The target was the CRISPR-associated endoribonuclease Cas2 from Tepidiforma, or possibly one domain of it, and the binder was a nanobody. All structures and binding effects described here came from computation, not measurement.

Target sequence: MDERWYAIAYDIPDNRRREALATWLEGWGERVQRSVFEFQLRPSEFARMLAGIRARIDPAVDQVRVYHLGARGYRSIEVPAGPPARPRPRWFIV

Starting nanobody: QVQLVESGGGLVQPGRSLRLSCAASGYTISFYRMAWYRQAPGKQRELVASIWEFAGPRYADSVKGRFTISRDNGKNTVYLQMNSLKPEDTAVYYCNVGRYQYWGQGTQVTVSS

Here is the predicted structure of the unmutated complex.
């Protein structure tokens, strides 16, 4: 009930900053494309995540966009293409 | 080398509980999104629950209030406590690591009278 839905897309030229941001975002949400994440967060969690974004980017050259989705918007996301439907990955035995 | 070992599935009556486990090796789960998915016969695989390092856990509407995802970082294991099971919870349940796109083999849960 107090959770909100977000999408974040970014374009960060520097490899080290891009990897650092992606790692940060993986602690909060799901990577749905190389540079796109989706989140379901309480406002307090979102504020902490956003602070960490600001700490990891160079605002002079990096681009990050935060989209506030509604619950309807989130549930209505269409995925016409993505990884093909497939059998579940087999578990490796070492 | 990454391995996911699922366990805890079975046949149970409606209203009962089961606890699924996903033991991970070859990496530390505290830094990655871990999730449970399920797939019923003739249906698409659906997200059931997710747990992250920083964000609180999240649940599909159909299981909210009945299922609890948790993790034990000391055992490198993620759990799904399933209470008040219903026939519609019948499915193969899969553990997933989002960063590596690794899946377990699945464990069958059947809820039947």
């Amino acid at each position: 009930m107090d959770e909100r839905w977000y999408a974040i897309a970014y374009d960060i030229p520097d490899n080290r900053r891009r990897e650092a941001l992606a790692t940060w975002l993986e602690g909060w949400g799901e990577r749905v494309q190389r540079s796109v994440f989706e989140f379901q967060l309480r406002p307090s969690e979102f504020a902490r995540m956003l602070a960490g974004i600001r700490a990891r980017i160079d605002p002079a050259v990096d681009q990050v966009r935060v989209y506030h989705l509604g619950a309807r918007g989130y549930r209505s996301i269409e995925v016409p293409a993505g990884p093909p439907a497939r059998p579940r990955p087999r578990w490796f035995i070492v | 080398q990454v391995q996911l070992v699922e366990s805890g599935g079975g046949l149970v009556q409606p209203g009962r509980s089961l606890r699924l486990s996903c033991a991970a090796s070859g990496y530390t789960i505290s830094f990655y999104r871990m999730a449970w998915y399920r797939q019923a016969p003739g249906k698409q695989r659906e997200l059931v629950a997710s747990i992250w390092e920083f964000a609180g856990p999240r649940y599909a509407d159909s299981v909210k209030g009945r299922f609890t995802i948790s993790r034990d970082n000391g055992k490198n294991t993620v759990y799904l406590q399933m209470n008040s099971l219903k026939p519609e919870d019948t499915a193969v349940y899969y553990c997933n690591v989002g960063r590596y796109q690794y899946w377990g083999q699945g464990t069958q849960v059947t809820v039947s009278s």

The site on Cas2 took in helical residues (Trp24, Glu26, Gly27, Trp28, Glu45, Arg48), strand residues (Glu30, Arg31, Gln40, Leu41) and loop residues (Glu3, Gly29, Pro87). Numbering runs sequentially along each chain, with no antibody scheme. Each variant carried one or more swaps in the nanobody and was compared with the parent, the best design up to that point.

## Variant 1: CDR2 and CDR3

For the variant combining F54Y, A55G, R58K and R99Y, the interface was predicted to bind worse than that of the starting design. Neither nanobody could be placed reliably on Cas2, so there were no contacts to explain the difference. The starting design remained the parent.

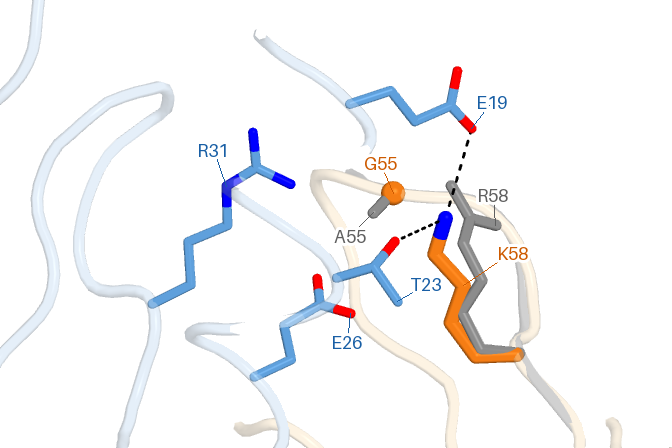
R58K and A55G with target Glu19, Thr23, Glu26 and Arg31, the old binder laid onto the new pose, with old side chains gray, new ones orange and target residues blue. The close-ups each come from a single predicted structure, whose polar contacts are dashed; a bond that most other predictions lack is treated as absent in the text.

## Variant 2: position 53

Predicted binding by the E53K variant surpassed that of the parent. The nanobody now had a credible pose, although its new CDR2 lysine only grazed target Gly27. The site was rich in glutamates, so trading a negative charge for a positive one probably eased the approach, even without a salt bridge. E53K was carried forward.

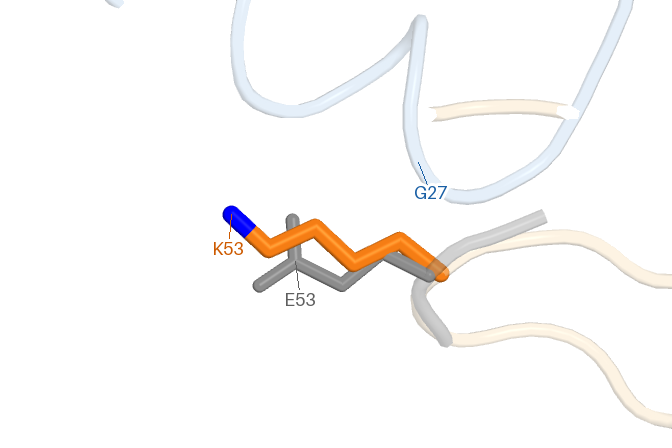
E53K shown with target Gly27.

## Variant 3: position 55

With A55R, the modelled interaction was undermined. In the parent, CDR2 Ala55 lay against target Trp28 and made a backbone hydrogen bond with Gly27. Arginine kept the Trp28 contact and reached Glu3, Leu41 and the Gln40 backbone, but the pose shifted and the Gly27 bond went. Binder Arg58 lost its own bond to Gln40, and binder Gly56 its bond to Glu45. The new contacts seemed to have come at the expense of existing ones, and the parent stayed.

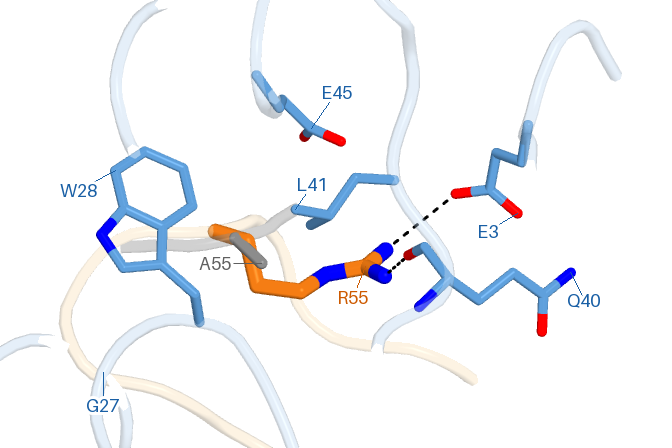
A55R among target Glu3, Gly27, Trp28, Gln40, Leu41 and Glu45.

## Variant 4: positions 58 and 99

Carrying R58S and R99Y, the binder was impaired in predicted binding and had no dependable pose. In the parent, CDR2 Arg58 formed salt bridges with target Glu3 and Glu45, while CDR3 Arg99 paired with Glu30. Removing both charges from an acidic interface plausibly hurt, though neither swap could be blamed alone. Both were dropped.

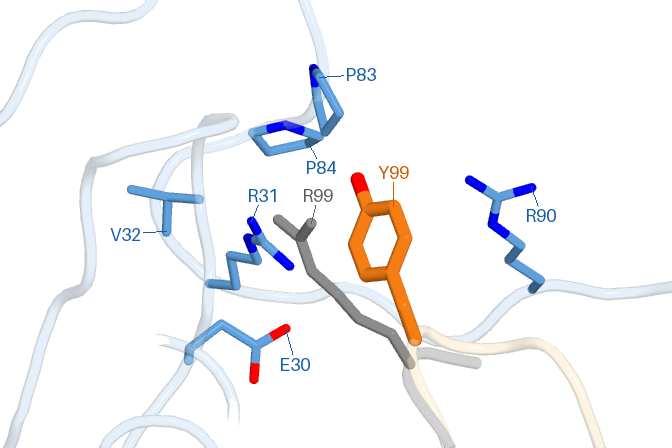
R99Y near target Glu30, Arg31 and Val32, with the variant laid onto the earlier design's pose.

## Variant 5: position 54

For the F54V variant, computed binding was far worse, and the pose became uncertain. The parent's CDR2 Phe54 rested on target Trp24, Gly27 and Trp28, with its backbone hydrogen-bonded to Gly27. Glycine leaves room on a helix surface for a flat ring to settle beside the tryptophans. Valine, though hydrophobic, was probably too short to cover that patch, so Phe54 stayed.

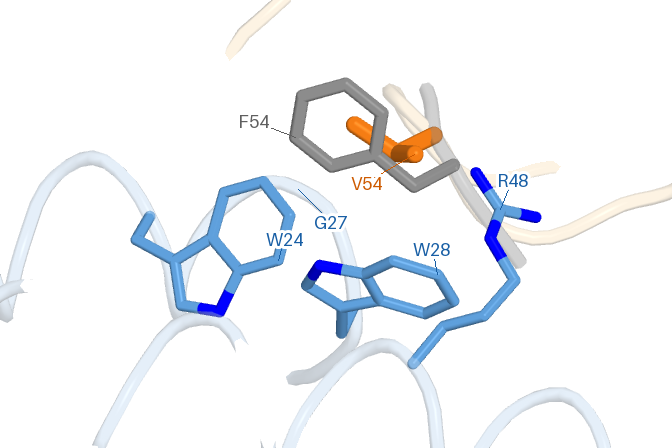
F54V beside target Trp24, Gly27, Trp28 and Arg48.

## Variant 6: aromatic positions

With Y32L, W52Q, F54I and Y100W together, predicted binding trailed far behind the parent's, and no reliable pose emerged. The parent's Tyr32 had covered target Thr23 and Glu26, its Trp52 the stretch from Gly27 to Gly29, and its Phe54 the tryptophan patch. Binder Tyr100 only brushed target Phe92. Stripping the rings from the helix was the likely cost, in keeping with F54V, and the set was discarded.

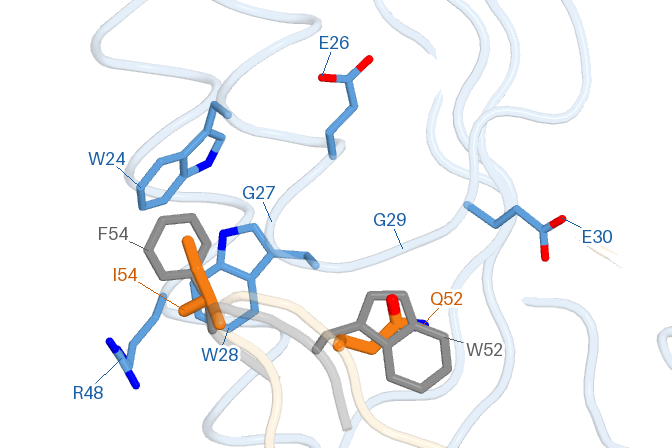
W52Q and F54I against target Trp24, Gly27, Trp28 and Gly29.

## Variant 7: positions 52 and 99

Through W52F and R99S, the predicted interaction was greatly reinforced. Binder Phe52 covered target Gly27, Trp28 and Gly29 as tryptophan had, and added Glu30. Binder Ser99 gave up the arginine's salt bridge with Glu30, instead hydrogen-bonding to Glu26 and lying against Arg31.

The pose shifted, bringing binder Tyr32 onto target Trp24 and Gly27 and moving binder Arg58 away from the like charge of target Arg42. The smaller side chains may have let the loops seat better, but this variant could not divide the credit. It became the parent.

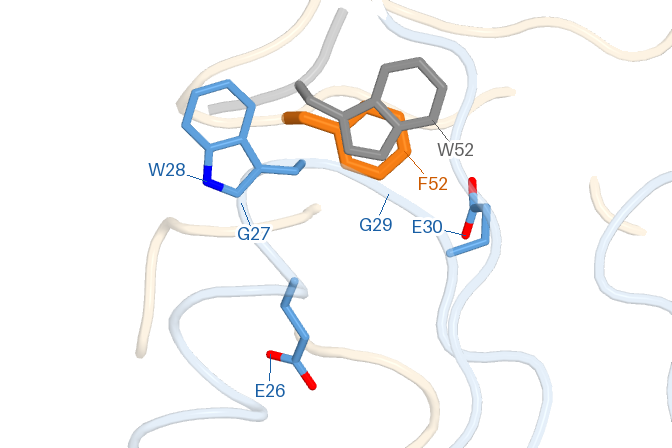
W52F over target Glu26, Gly27, Trp28, Gly29 and Glu30.

## Variant 8: all three CDRs

Carrying Y32G, F54Y, R58K and Y100N, the binder was improved in predicted binding. Its Tyr54 kept the phenylalanine's contacts. Where Arg58 had been hydrogen-bonded to target Tyr74, Lys58 formed a salt bridge with Glu3 and a bond to the Gln40 backbone. In the shifted pose, binder Arg33 moved its packing from target Glu26 to Glu30.

Meanwhile, binder Gly32 gave up most of the tyrosine's contact with the helix, and Asn100 lost the bond to the target Arg31 backbone. The lysine's new partners may have outweighed these losses, but no swap was isolated. All four were carried forward, including F54Y and R58K, which had been part of the unsuccessful first variant.

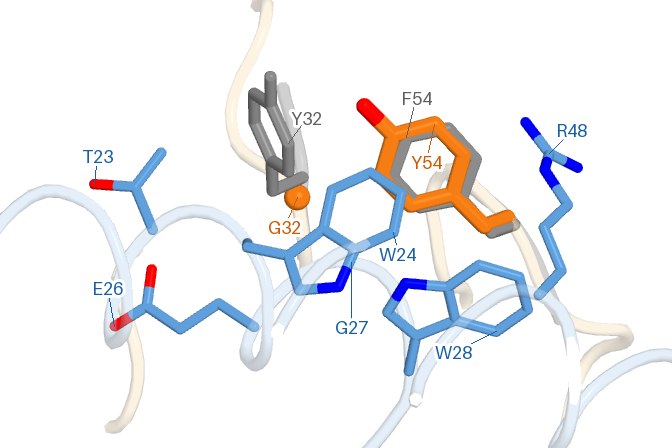
F54Y and Y32G along target Thr23, Trp24, Glu26, Gly27 and Trp28.

## Variant 9: positions 32, 52, 55 and 99

For the variant with G32T, F52N, A55Q and S99R, the interface was predicted to bind far worse, with no trustworthy pose. The swaps removed the binder's ring from target Gly27 through Glu30 and enlarged small residues next to Glu26, Trp28 and Arg31. Either lost packing or crowding could have been responsible, and the parent was kept.

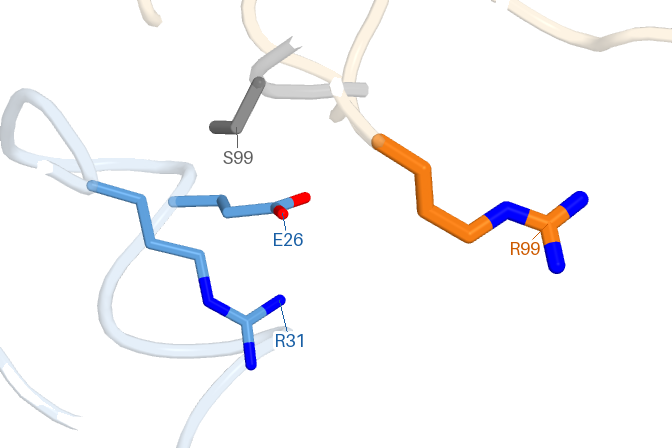
S99R near target Glu26 and Arg31, with the variant laid onto the earlier design's pose.

## Variant 10: position 50

Modelled binding by the S50M variant fell short of the parent's. CDR2 Ser50 had hydrogen-bonded to target Glu30, whereas methionine merely leaned on Glu30 and Pro87. As the pose moved, binder Phe52 lost Glu30, and binder Ser99 lost Glu26 and Arg31. A small hydroxyl apparently suited the carboxylate better than a long nonpolar chain did, so serine stayed.

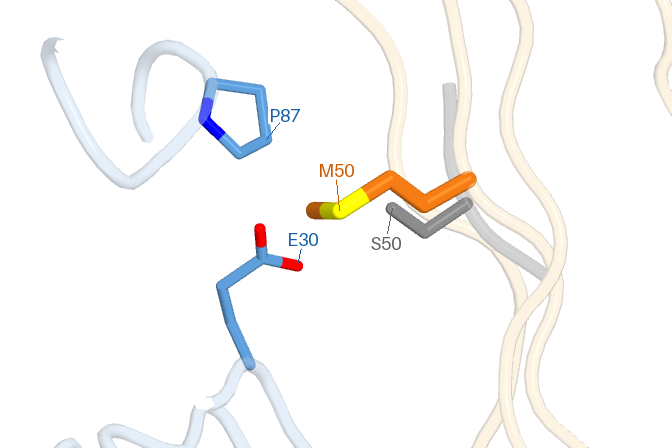
S50M with target Glu30 and Pro87.

## Variant 11: position 55 again

With A55K, the predicted interaction was weakened. Like arginine before it, the lysine kept alanine's contact with target Trp28 and reached Glu3, Leu41 and the Gln40 backbone. Binder Lys58, however, lost both its salt bridge with Glu3 and its bond to Gln40. The two lysines seemed to compete for the same partners, and the swap was dropped.

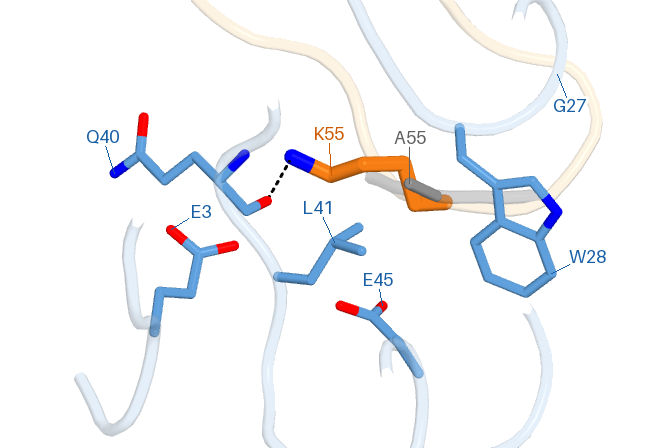
A55K among target Glu3, Trp28, Gln40, Leu41 and Glu45.

## Variant 12: positions 33, 53, 54 and 99

Carrying R33Y, K53R, Y54R and S99L, the binder was severely impaired in computed binding and could not be placed with confidence. Gone were the side chains that paired with target Glu30 (Arg33), covered Trp24 and Trp28 (Tyr54) and hydrogen-bonded to Glu26 (Ser99). K53R was milder, since that residue bound Gly27 through its backbone. The causes could not be separated, and the parent stayed.

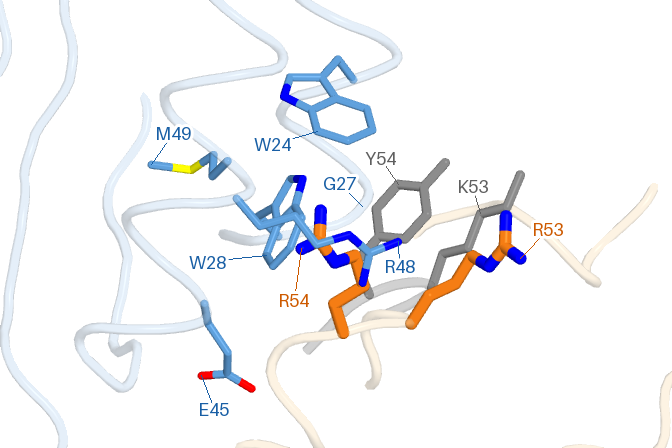
Y54R and K53R near target Trp24, Gly27, Trp28 and Arg48, with the variant laid onto the earlier design's pose.

## Variant 13: position 55 once more

For the A55F variant, predicted binding was far worse, and no convincing pose remained. Binder Ala55 had sat directly against target Trp28, probably with little room to spare. Arginine and lysine could bend away toward Glu3, which a rigid ring presumably could not. Alanine was retained.

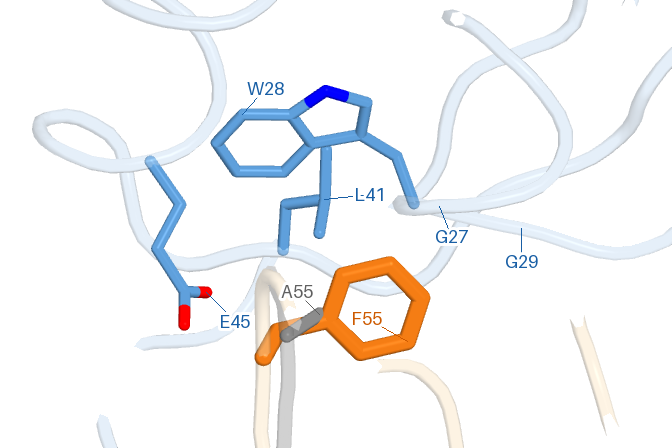
A55F near target Gly27, Trp28, Gly29 and Leu41, with the variant laid onto the earlier design's pose.

## Variant 14: CDR1 and CDR2

With G32D, K53L, G56S and K58R combined, predicted binding trailed the parent's. Binder Asp32 put a negative charge against target Glu26, which glycine had scarcely met. Leu53 kept the backbone bond to Gly27 but removed a positive charge. In the shifted pose, binder Ser56 gained hydrogen bonds to target Arg42 and Glu45, and Arg58 traded the Glu3 salt bridge for one with Glu45. A poorer charge match may have outweighed the new bonds, and none of the swaps was kept.

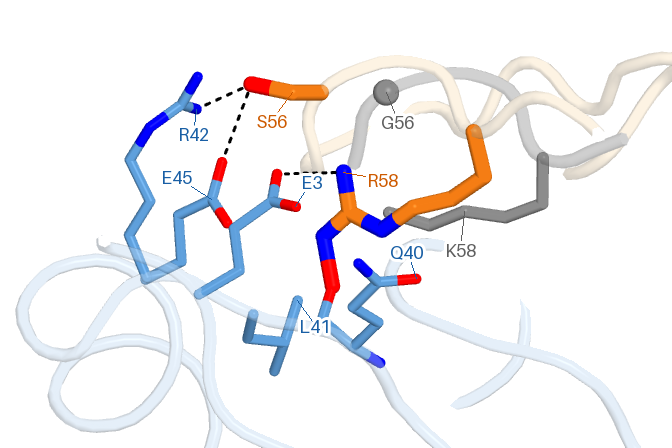
K58R and G56S with target Glu3, Gln40, Arg42 and Glu45.

## Variant 15: position 54 again

Y54D badly undermined the modelled interaction. The pose shifted, and although the binder's aspartate kept the backbone bond to target Gly27 and still touched Trp28, it lost Trp24. As with valine, the side chain was probably too short to span the patch, and it also brought a negative charge to an acidic site. Tyr54 stayed.

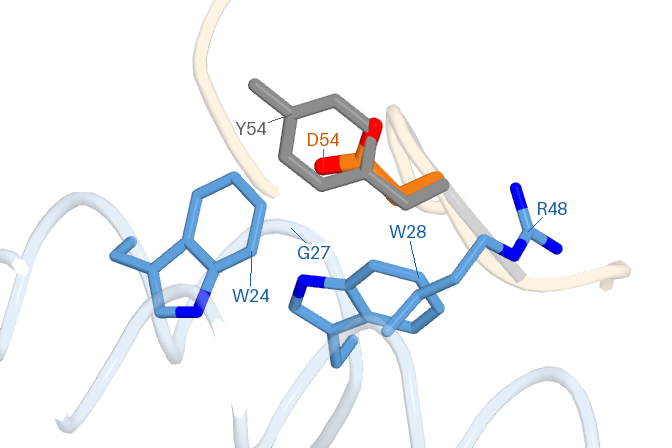
Y54D beside target Trp24, Gly27, Trp28 and Arg48.

## Variant 16: position 52

Carrying F52W alone, the binder was greatly impaired in predicted binding. Tryptophan still covered target Gly27 through Gly29 and added a hydrogen bond to the Gly29 backbone, but lost Glu30. The pose moved, breaking binder Ser50's bond to Glu30 and binder Ser99's contacts with Glu26 and Arg31, much as S50M had. The larger ring seemed to lever the nanobody off these polar partners. This reversal isolated the value of Phe52, at least in this parent, and it was kept.

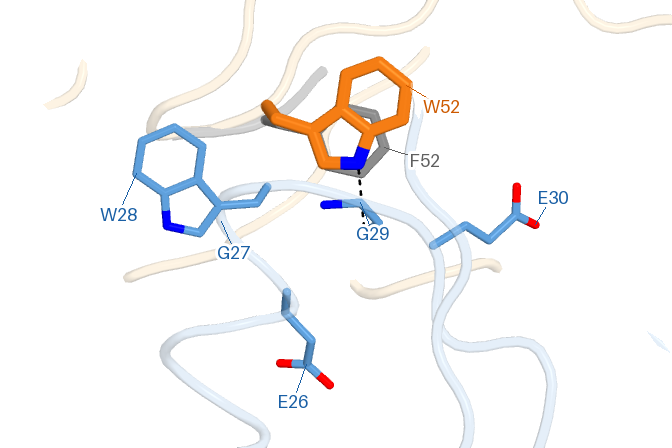
F52W over target Glu26, Gly27, Trp28, Gly29 and Glu30.

## Variant 17: positions 56 and 98

For the variant with G56N and G98M, the interface was predicted to bind far worse, and its pose was unresolved. The parent's Gly56 only skimmed target Glu45, and its Gly98 only skimmed Glu26, so lost contacts explained little. Added side chains may have crowded the interface or reshaped the loops. Neither swap was adopted.

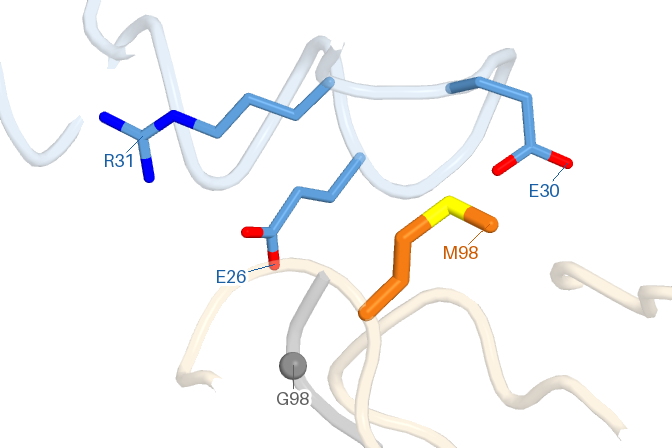
G98M near target Glu26, Glu30 and Arg31, with the variant laid onto the earlier design's pose.

## The best design and what the target favored

Variant 8 was the best overall, carrying Y32G, W52F, E53K, F54Y, R58K, R99S and Y100N. It had a confidently modelled interface and was predicted to bind far better than the starting nanobody.

Final nanobody: QVQLVESGGGLVQPGRSLRLSCAASGYTISFGRMAWYRQAPGKQRELVASIFKYAGPKYADSVKGRFTISRDNGKNTVYLQMNSLKPEDTAVYYCNVGSNQYWGQGTQVTVSS

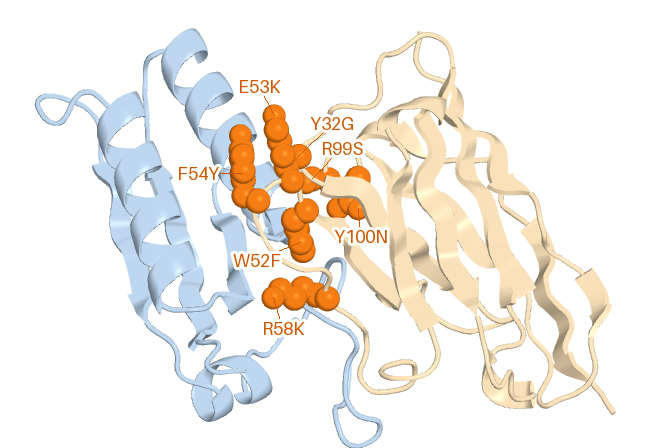
The whole final complex, with the target pale blue, the binder pale orange and side chains that differ from the start as orange spheres.

The predictions favored an interface carried by CDR2, with flat rings over the target's helix end. Binder position 52 wanted phenylalanine across Gly27 to Glu30, and position 54 wanted tyrosine or phenylalanine against Trp24 and Trp28. The backbones of binder residues 53 and 54 hydrogen-bonded to Gly27, and lysine was preferred to glutamate at 53. Position 55 did best as a small alanine against Trp28.

Around that core, the favored design met the target's glutamates with hydroxyls and positive charges: binder Ser50 and Arg33 at Glu30, Ser99 at Glu26, and Lys58 at Glu3. Of these, only Ser50 was tested alone. Framework Ala60 added a contact with target Pro87.

The predictions argued against tryptophan at binder position 52, short side chains at 54, bulk at 50 or 55, and basic residues at 55 that competed with position 58. Less firmly, they discouraged an acid at 32 and replacing the glycines at 56 and 98 together. Above all, they favored preserving the existing fit, because a new salt bridge or hydrogen bond repeatedly failed to pay for the contacts it displaced.